A nanobody against a Listeria DUF1433 protein

The target, a DUF1433 domain-containing protein from Listeria: MKKHQEIIEKEAPRIEQFLKYNYNNINKLSFTHVKVSPMGIPYIEGFINNDENLFFSATIYDEHFENSISVPKDVSNWRKNEINKTVSEIQQQEKNKNP

The starting nanobody: DVQLVESGGGLVQAGGSLRVSCAASGRTDSIFLMGWFRQAPGKEREFVAAINWSAGSTYYADSVKGRFTISRDSAKNTVYLQMNSLKPEDTAVYYCAAVVYDDTGSKYDRELEMYWGQGTQVTVSS

This is the structural model for those sequences.
Amino acid sequence: MKKHQEIIEKEAPRIEQFLKYNYNNINKLSFTHVKVSPMGIPYIEGFINNDENLFFSATIYDEHFENSISVPKDVSNWRKNEINKTVSEIQQQEKNKNP
Amino acid sequence: DVQLVESGGGLVQAGGSLRVSCAASGRTDSIFLMGWFRQAPGKEREFVAAINWSAGSTYYADSVKGRFTISRDSAKNTVYLQMNSLKPEDTAVYYCAAVVYDDTGSKYDRELEMYWGQGTQVTVSS
């Protein structure tokens, strides 16, 4: 659907930025579906590194994707730090790093 | 596959606080979202708050933002709703809800199911 593709195009760079900043071993993202949960919260499904076992679900509510993503344990073990940064925090930090 | 048990409801004075809890059991490793809905007499059930189980991100209805806080204790498979600055219009039965990945879907197109608790009454007196 054209509307779903537009959502993926808009949010995919944010999801990619979040995952690559916060996790090791993130090489490629594949985005498969845009859905709405039974609670009315929209989310995007996909998988990492061409490996369907490394699936993710990223929720989008009222605004853009920021940090609300579900990943399997193998991906959770790749986390760089104890606390993930949001997309907004990452973008501000990138400004500070390259003023 | 998932059982939800609420507790902590009761009678409280306007302006007061109350905390409700919801313990999950069963297929808790497949939980995507947990949250709270409420239903006042004669009204439709309405969304109150939700939490992304693995990420901890929270979502609130506009009517409760700034007054209610949803949180989780992953070790106890429990979600909490801390309700502050309560108003008479917050009076309702509060239902715990869980959105769970269904094992029957494919890896490429996973399906979700929703489970409900029995509800707990919250009454706010003026």

The site is a face of target strands and adjoining loops. The binder's CDR2 lies along target N67 to S70, while CDR3 runs past target K35 and covers the nonpolar P38 and M39. Numbering is sequential along each chain, with no antibody scheme. All structures and binding changes here come from prediction, and none is measured.

The first variant carries A55L, and one would expect it to bind far more weakly than the starting design. Binder A55 in CDR2 rests against target S68, and with leucine the model finds no reliable pose. The branched side chain may simply lack room.

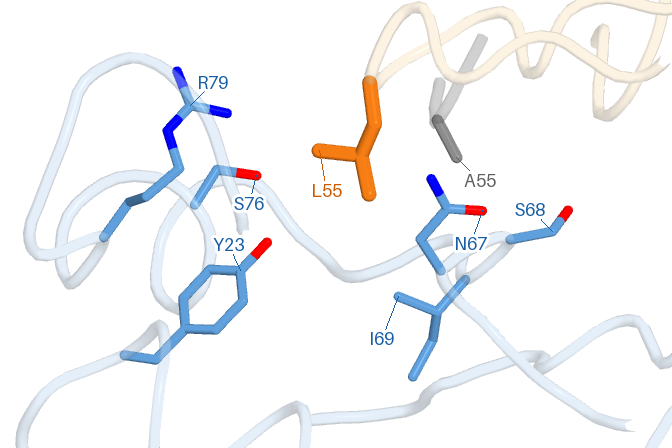
A55L near target N67, S68 and I69, with the old side chain gray, the new one orange and target residues blue. Dashes in these pictures mark polar contacts in a single prediction; the text goes by what most predictions agree on, which may be fewer bonds.

With L33I and S54N together, the predicted performance is worse than that of the start, which remains the working design. In CDR1, isoleucine keeps leucine's contact with target M39 but misses I41. In CDR2, asparagine gives up serine's hydrogen bond to target S70. Binder Y59 also loses its hydrogen bonds to target T59 and S68. Neither mutation can be blamed alone.

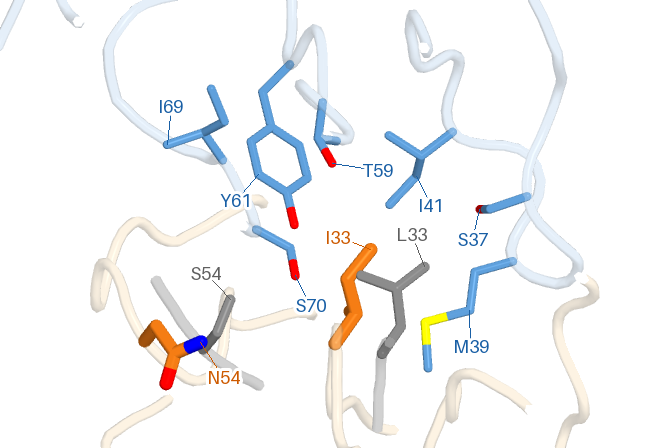
L33I and S54N with target M39, I41 and S70.

The predicted outcome of Y101S is no real change in binding. The CDR3 tyrosine hydrogen-bonds to target S57, whereas the short serine makes no lasting contact, so that bond seems to contribute little. The working design keeps tyrosine.

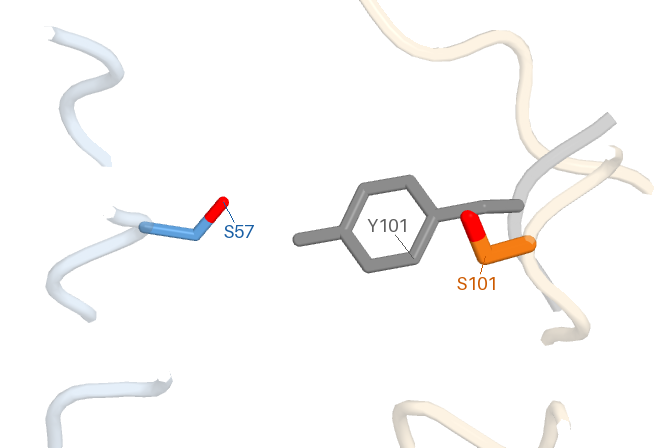
Y101S beside target S57.

R110E is expected to weaken binding. Binder R110 lies against target F55, and its backbone hydrogen-bonds to target K35. Glutamate only grazes K35, and binder Y108 loses its hold on target H33 and F47. Arginine's long side chain may steady this part of CDR3, while an acid could be unwelcome near target E45.

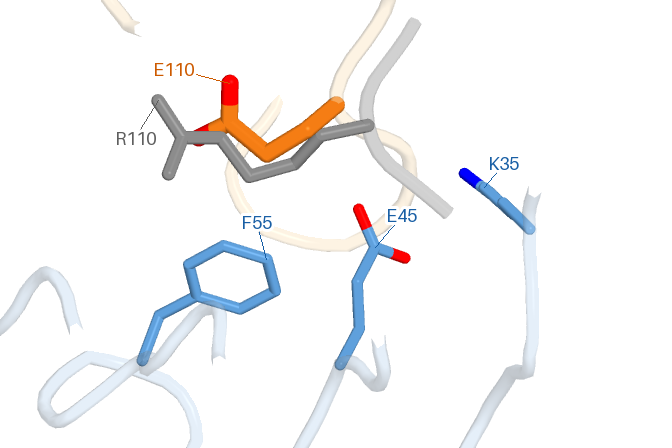
R110E with target K35, E45 and F55.

A55G performs worse than the working design in the prediction. Without alanine's methyl group, the packing against target S68 gives way to a faint touch on I69, and binder S54 loses its bond to target S70. Glycine probably leaves a gap and loosens the loop.

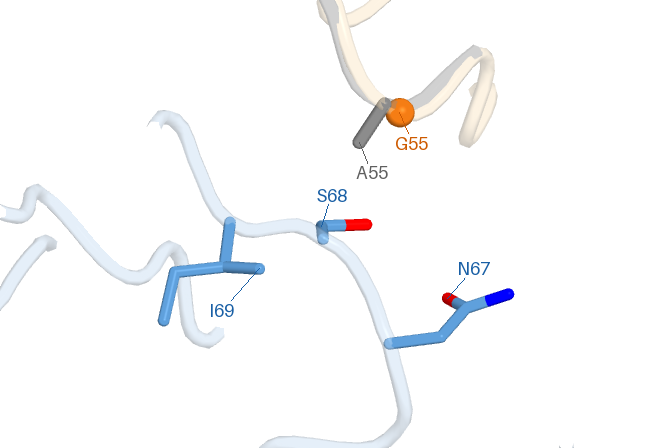
A55G with target N67, S68 and I69.

The modelled outcome of Y59T is a gain in binding. The CDR2 tyrosine packs against target I41 and Y61 and hydrogen-bonds to target T59 and S68. Threonine retains only the Y61 contact, but binder N52 and S57 now form backbone hydrogen bonds with Y61. The smaller residue apparently lets the loop settle against the target. This variant becomes the working design.

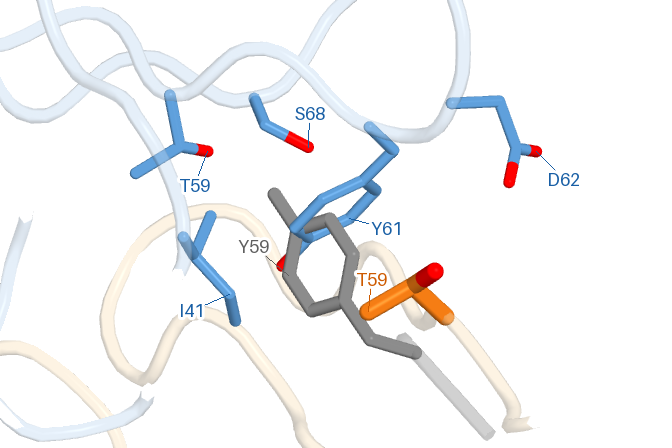
Y59T among target I41, T59, Y61 and S68.

One would expect D109R to bind more weakly than this working design. Binder D109 touches target H33 and forms a salt bridge with K35, although the like-charged E45 is close. Arginine finds no stable partner, and binder R110 loses its backbone bond to K35. Pairing with the lysine seems to outweigh any repulsion from E45.

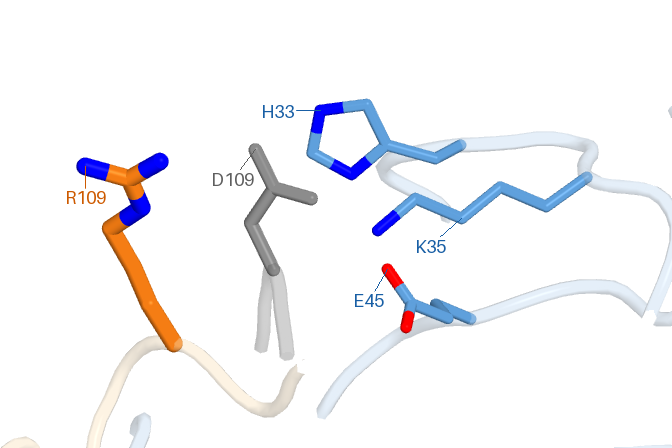
D109R with target H33, K35 and E45.

A55S is predicted to fare worse than the working design. Serine merely brushes target N67, S68 and I69, and binder S57 trades its hydrogen bond to target S68 for one to N67. Taken with leucine and glycine, this suggests a snug spot suited to a small nonpolar group.

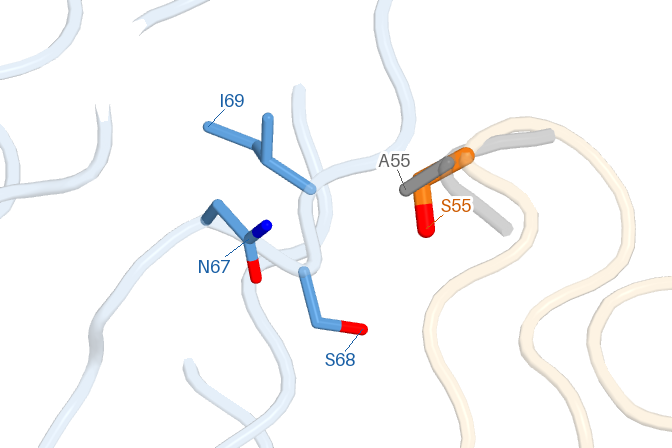
A55S beside target N67, S68 and I69.

The computed outcome of N52L with T58V is a gain in binding. Leucine preserves the backbone bond to target Y61 and adds packing against S68 and I69, while binder position 58 hardly reaches Y61 as either threonine or valine. Binder L33 picks up target I41, and binder A55 comes off target S68. The leucine's nonpolar surface is a plausible cause, but the mutations are not tested separately. Both enter the working design.

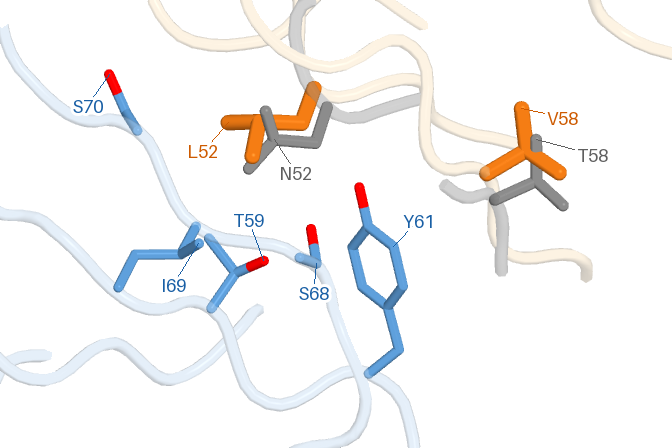
N52L and T58V with target Y61, S68 and I69.

D109Y is expected to bind far more weakly than the working design. The model cannot place this variant with confidence, so there are no new contacts to read. Like arginine, tyrosine is bulky and cannot supply the negative charge that pairs with target K35.

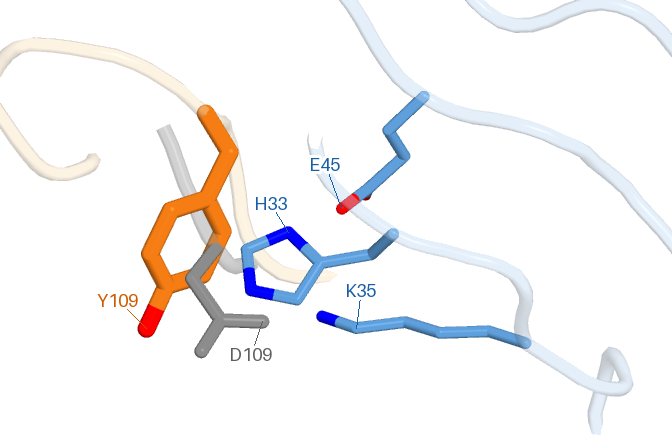
D109Y near target H33, K35 and E45.

T59Y, a reversion, performs worse than the working design in the model. Tyrosine regains its contacts with target I41, T59 and S68, but binder L52 and S57 lose their backbone bonds to target Y61, and binder S57 also lets go of target S68. The ring's own contacts appear to cost its neighbors theirs.

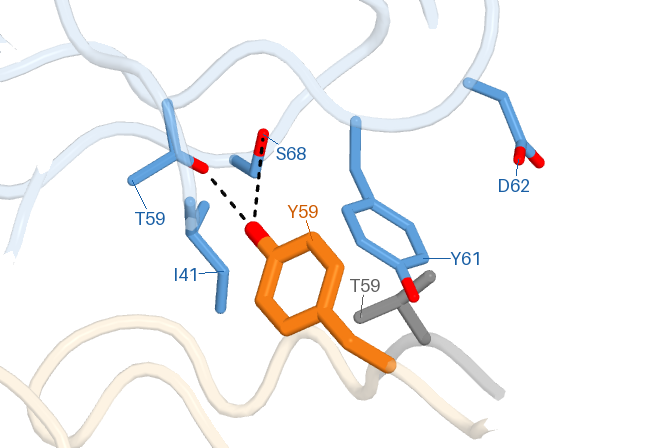
T59Y with target I41, T59, Y61 and S68.

K107R brings no real change in predicted binding. Both long, basic side chains hydrogen-bond from CDR3 to target N53, so they seem interchangeable here. The working design retains lysine.

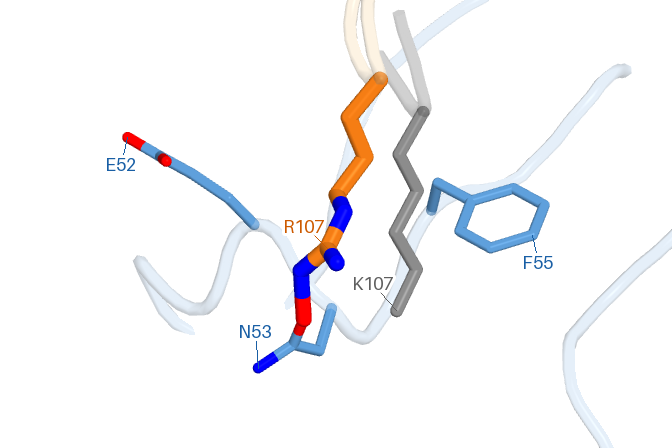
K107R with target E52, N53 and F55.

One would expect V99D to bind more tightly than the working design. Valine in CDR3 packs against target P38 and M39. Aspartate keeps that packing and adds hydrogen bonds to target S37 and the backbone of M39, while framework F47 of the binder meets target I41. A charge beside nonpolar residues can be costly, but here it has polar partners that probably compensate. The mutation is carried forward.

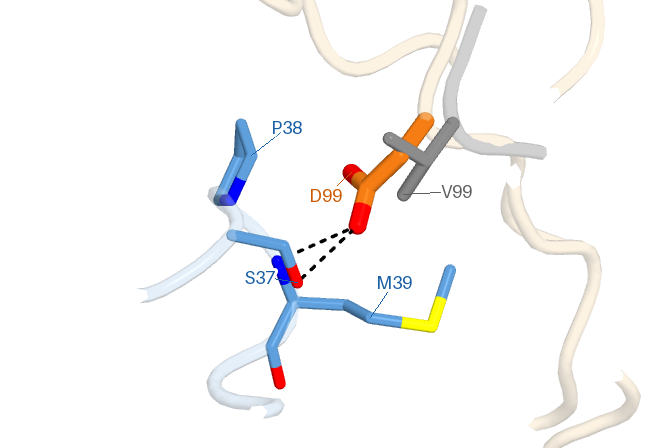
V99D with target S37, P38 and M39.

T59L does worse than the new working design in the prediction. Leucine reaches target I41 as well as Y61, but binder S57 loses its hydrogen bond to target S68, and framework K65 of the binder loses a salt bridge with target D62. As with tyrosine, extra bulk seems to disturb the surrounding fit.

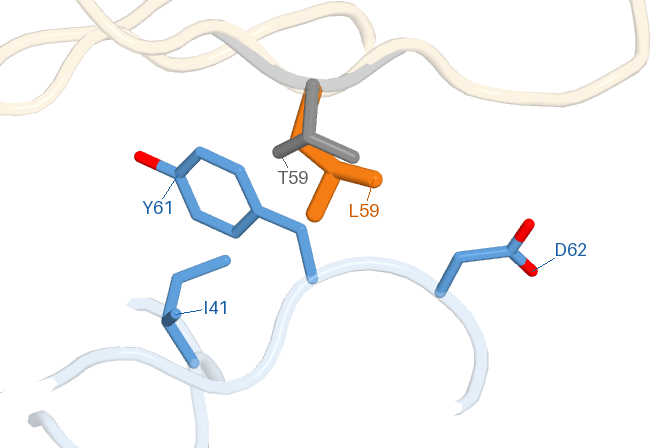
T59L among target I41, Y61 and D62.

The predicted outcome of F32W with V58Y is a large loss of binding. In CDR1, tryptophan keeps phenylalanine's packing on target Y43, S57 and T59 and adds a hydrogen bond to S70. Tyrosine at binder position 58, like valine, scarcely meets target Y61. These contacts do not explain the loss, and either mutation could be responsible.

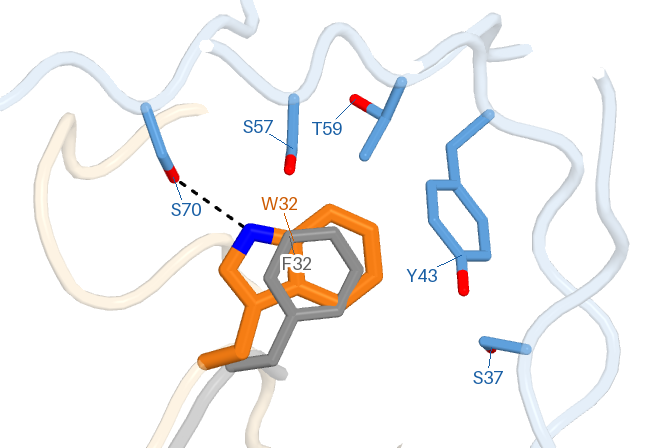
F32W with target Y43, S57, T59 and S70.

T59Y, now made alongside D99, is expected to bind more weakly than the working design. Tyrosine reaches target I41 and hydrogen-bonds to target T59, and some packing appears elsewhere. Yet binder L52 and S57 again lose their backbone bonds to target Y61, and binder S57 its bond to target S68, supporting the idea that the ring displaces the loop.

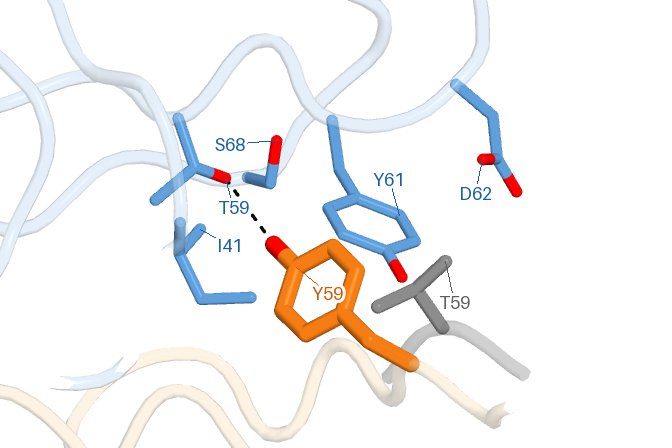
T59Y beside target I41, T59 and Y61.

The best design overall combines N52L, T58V, Y59T and V99D. It is predicted to bind far better than the start, with a confidently modelled interface.

Its sequence: DVQLVESGGGLVQAGGSLRVSCAASGRTDSIFLMGWFRQAPGKEREFVAAILWSAGSVTYADSVKGRFTISRDSAKNTVYLQMNSLKPEDTAVYYCAADVYDDTGSKYDRELEMYWGQGTQVTVSS

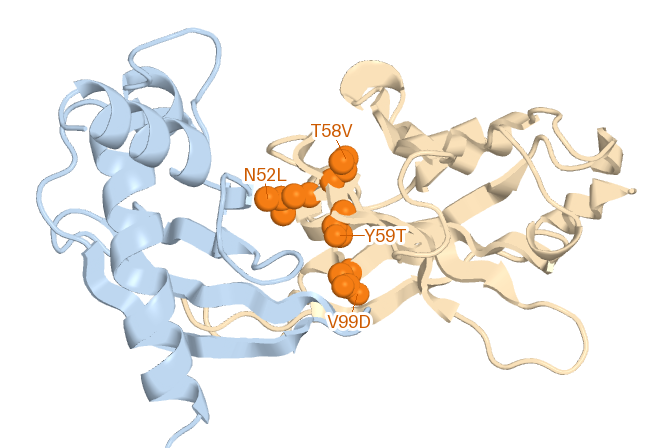
The final complex, with the target pale blue, the binder pale orange and side chains that differ from the start as orange spheres.

For this target, the predictions favor nonpolar cover over P38, M39 and I41, supplied by binder L33, F37, F47, L112 and M114, with binder F32 against target Y43. At binder position 99 they favor aspartate, which packs while hydrogen-bonding to the target's S37 and M39 backbone. In CDR2 they favor alanine at 55 and a compact threonine at 59, with backbone bonds from binder 52 and 57 to target Y61. Leucine at 52 and valine at 58 are supported only as a pair.

The predictions also favor keeping binder D109 and R110, which sit by target K35 in earlier models but make no steady contacts in the final one. Binder positions 101 and 107 tolerate the substitutions tried. They argue against leucine, glycine or serine at 55, bulky residues at 59, arginine or tyrosine at 109, glutamate at 110, and the pairs L33I with S54N and F32W with V58Y.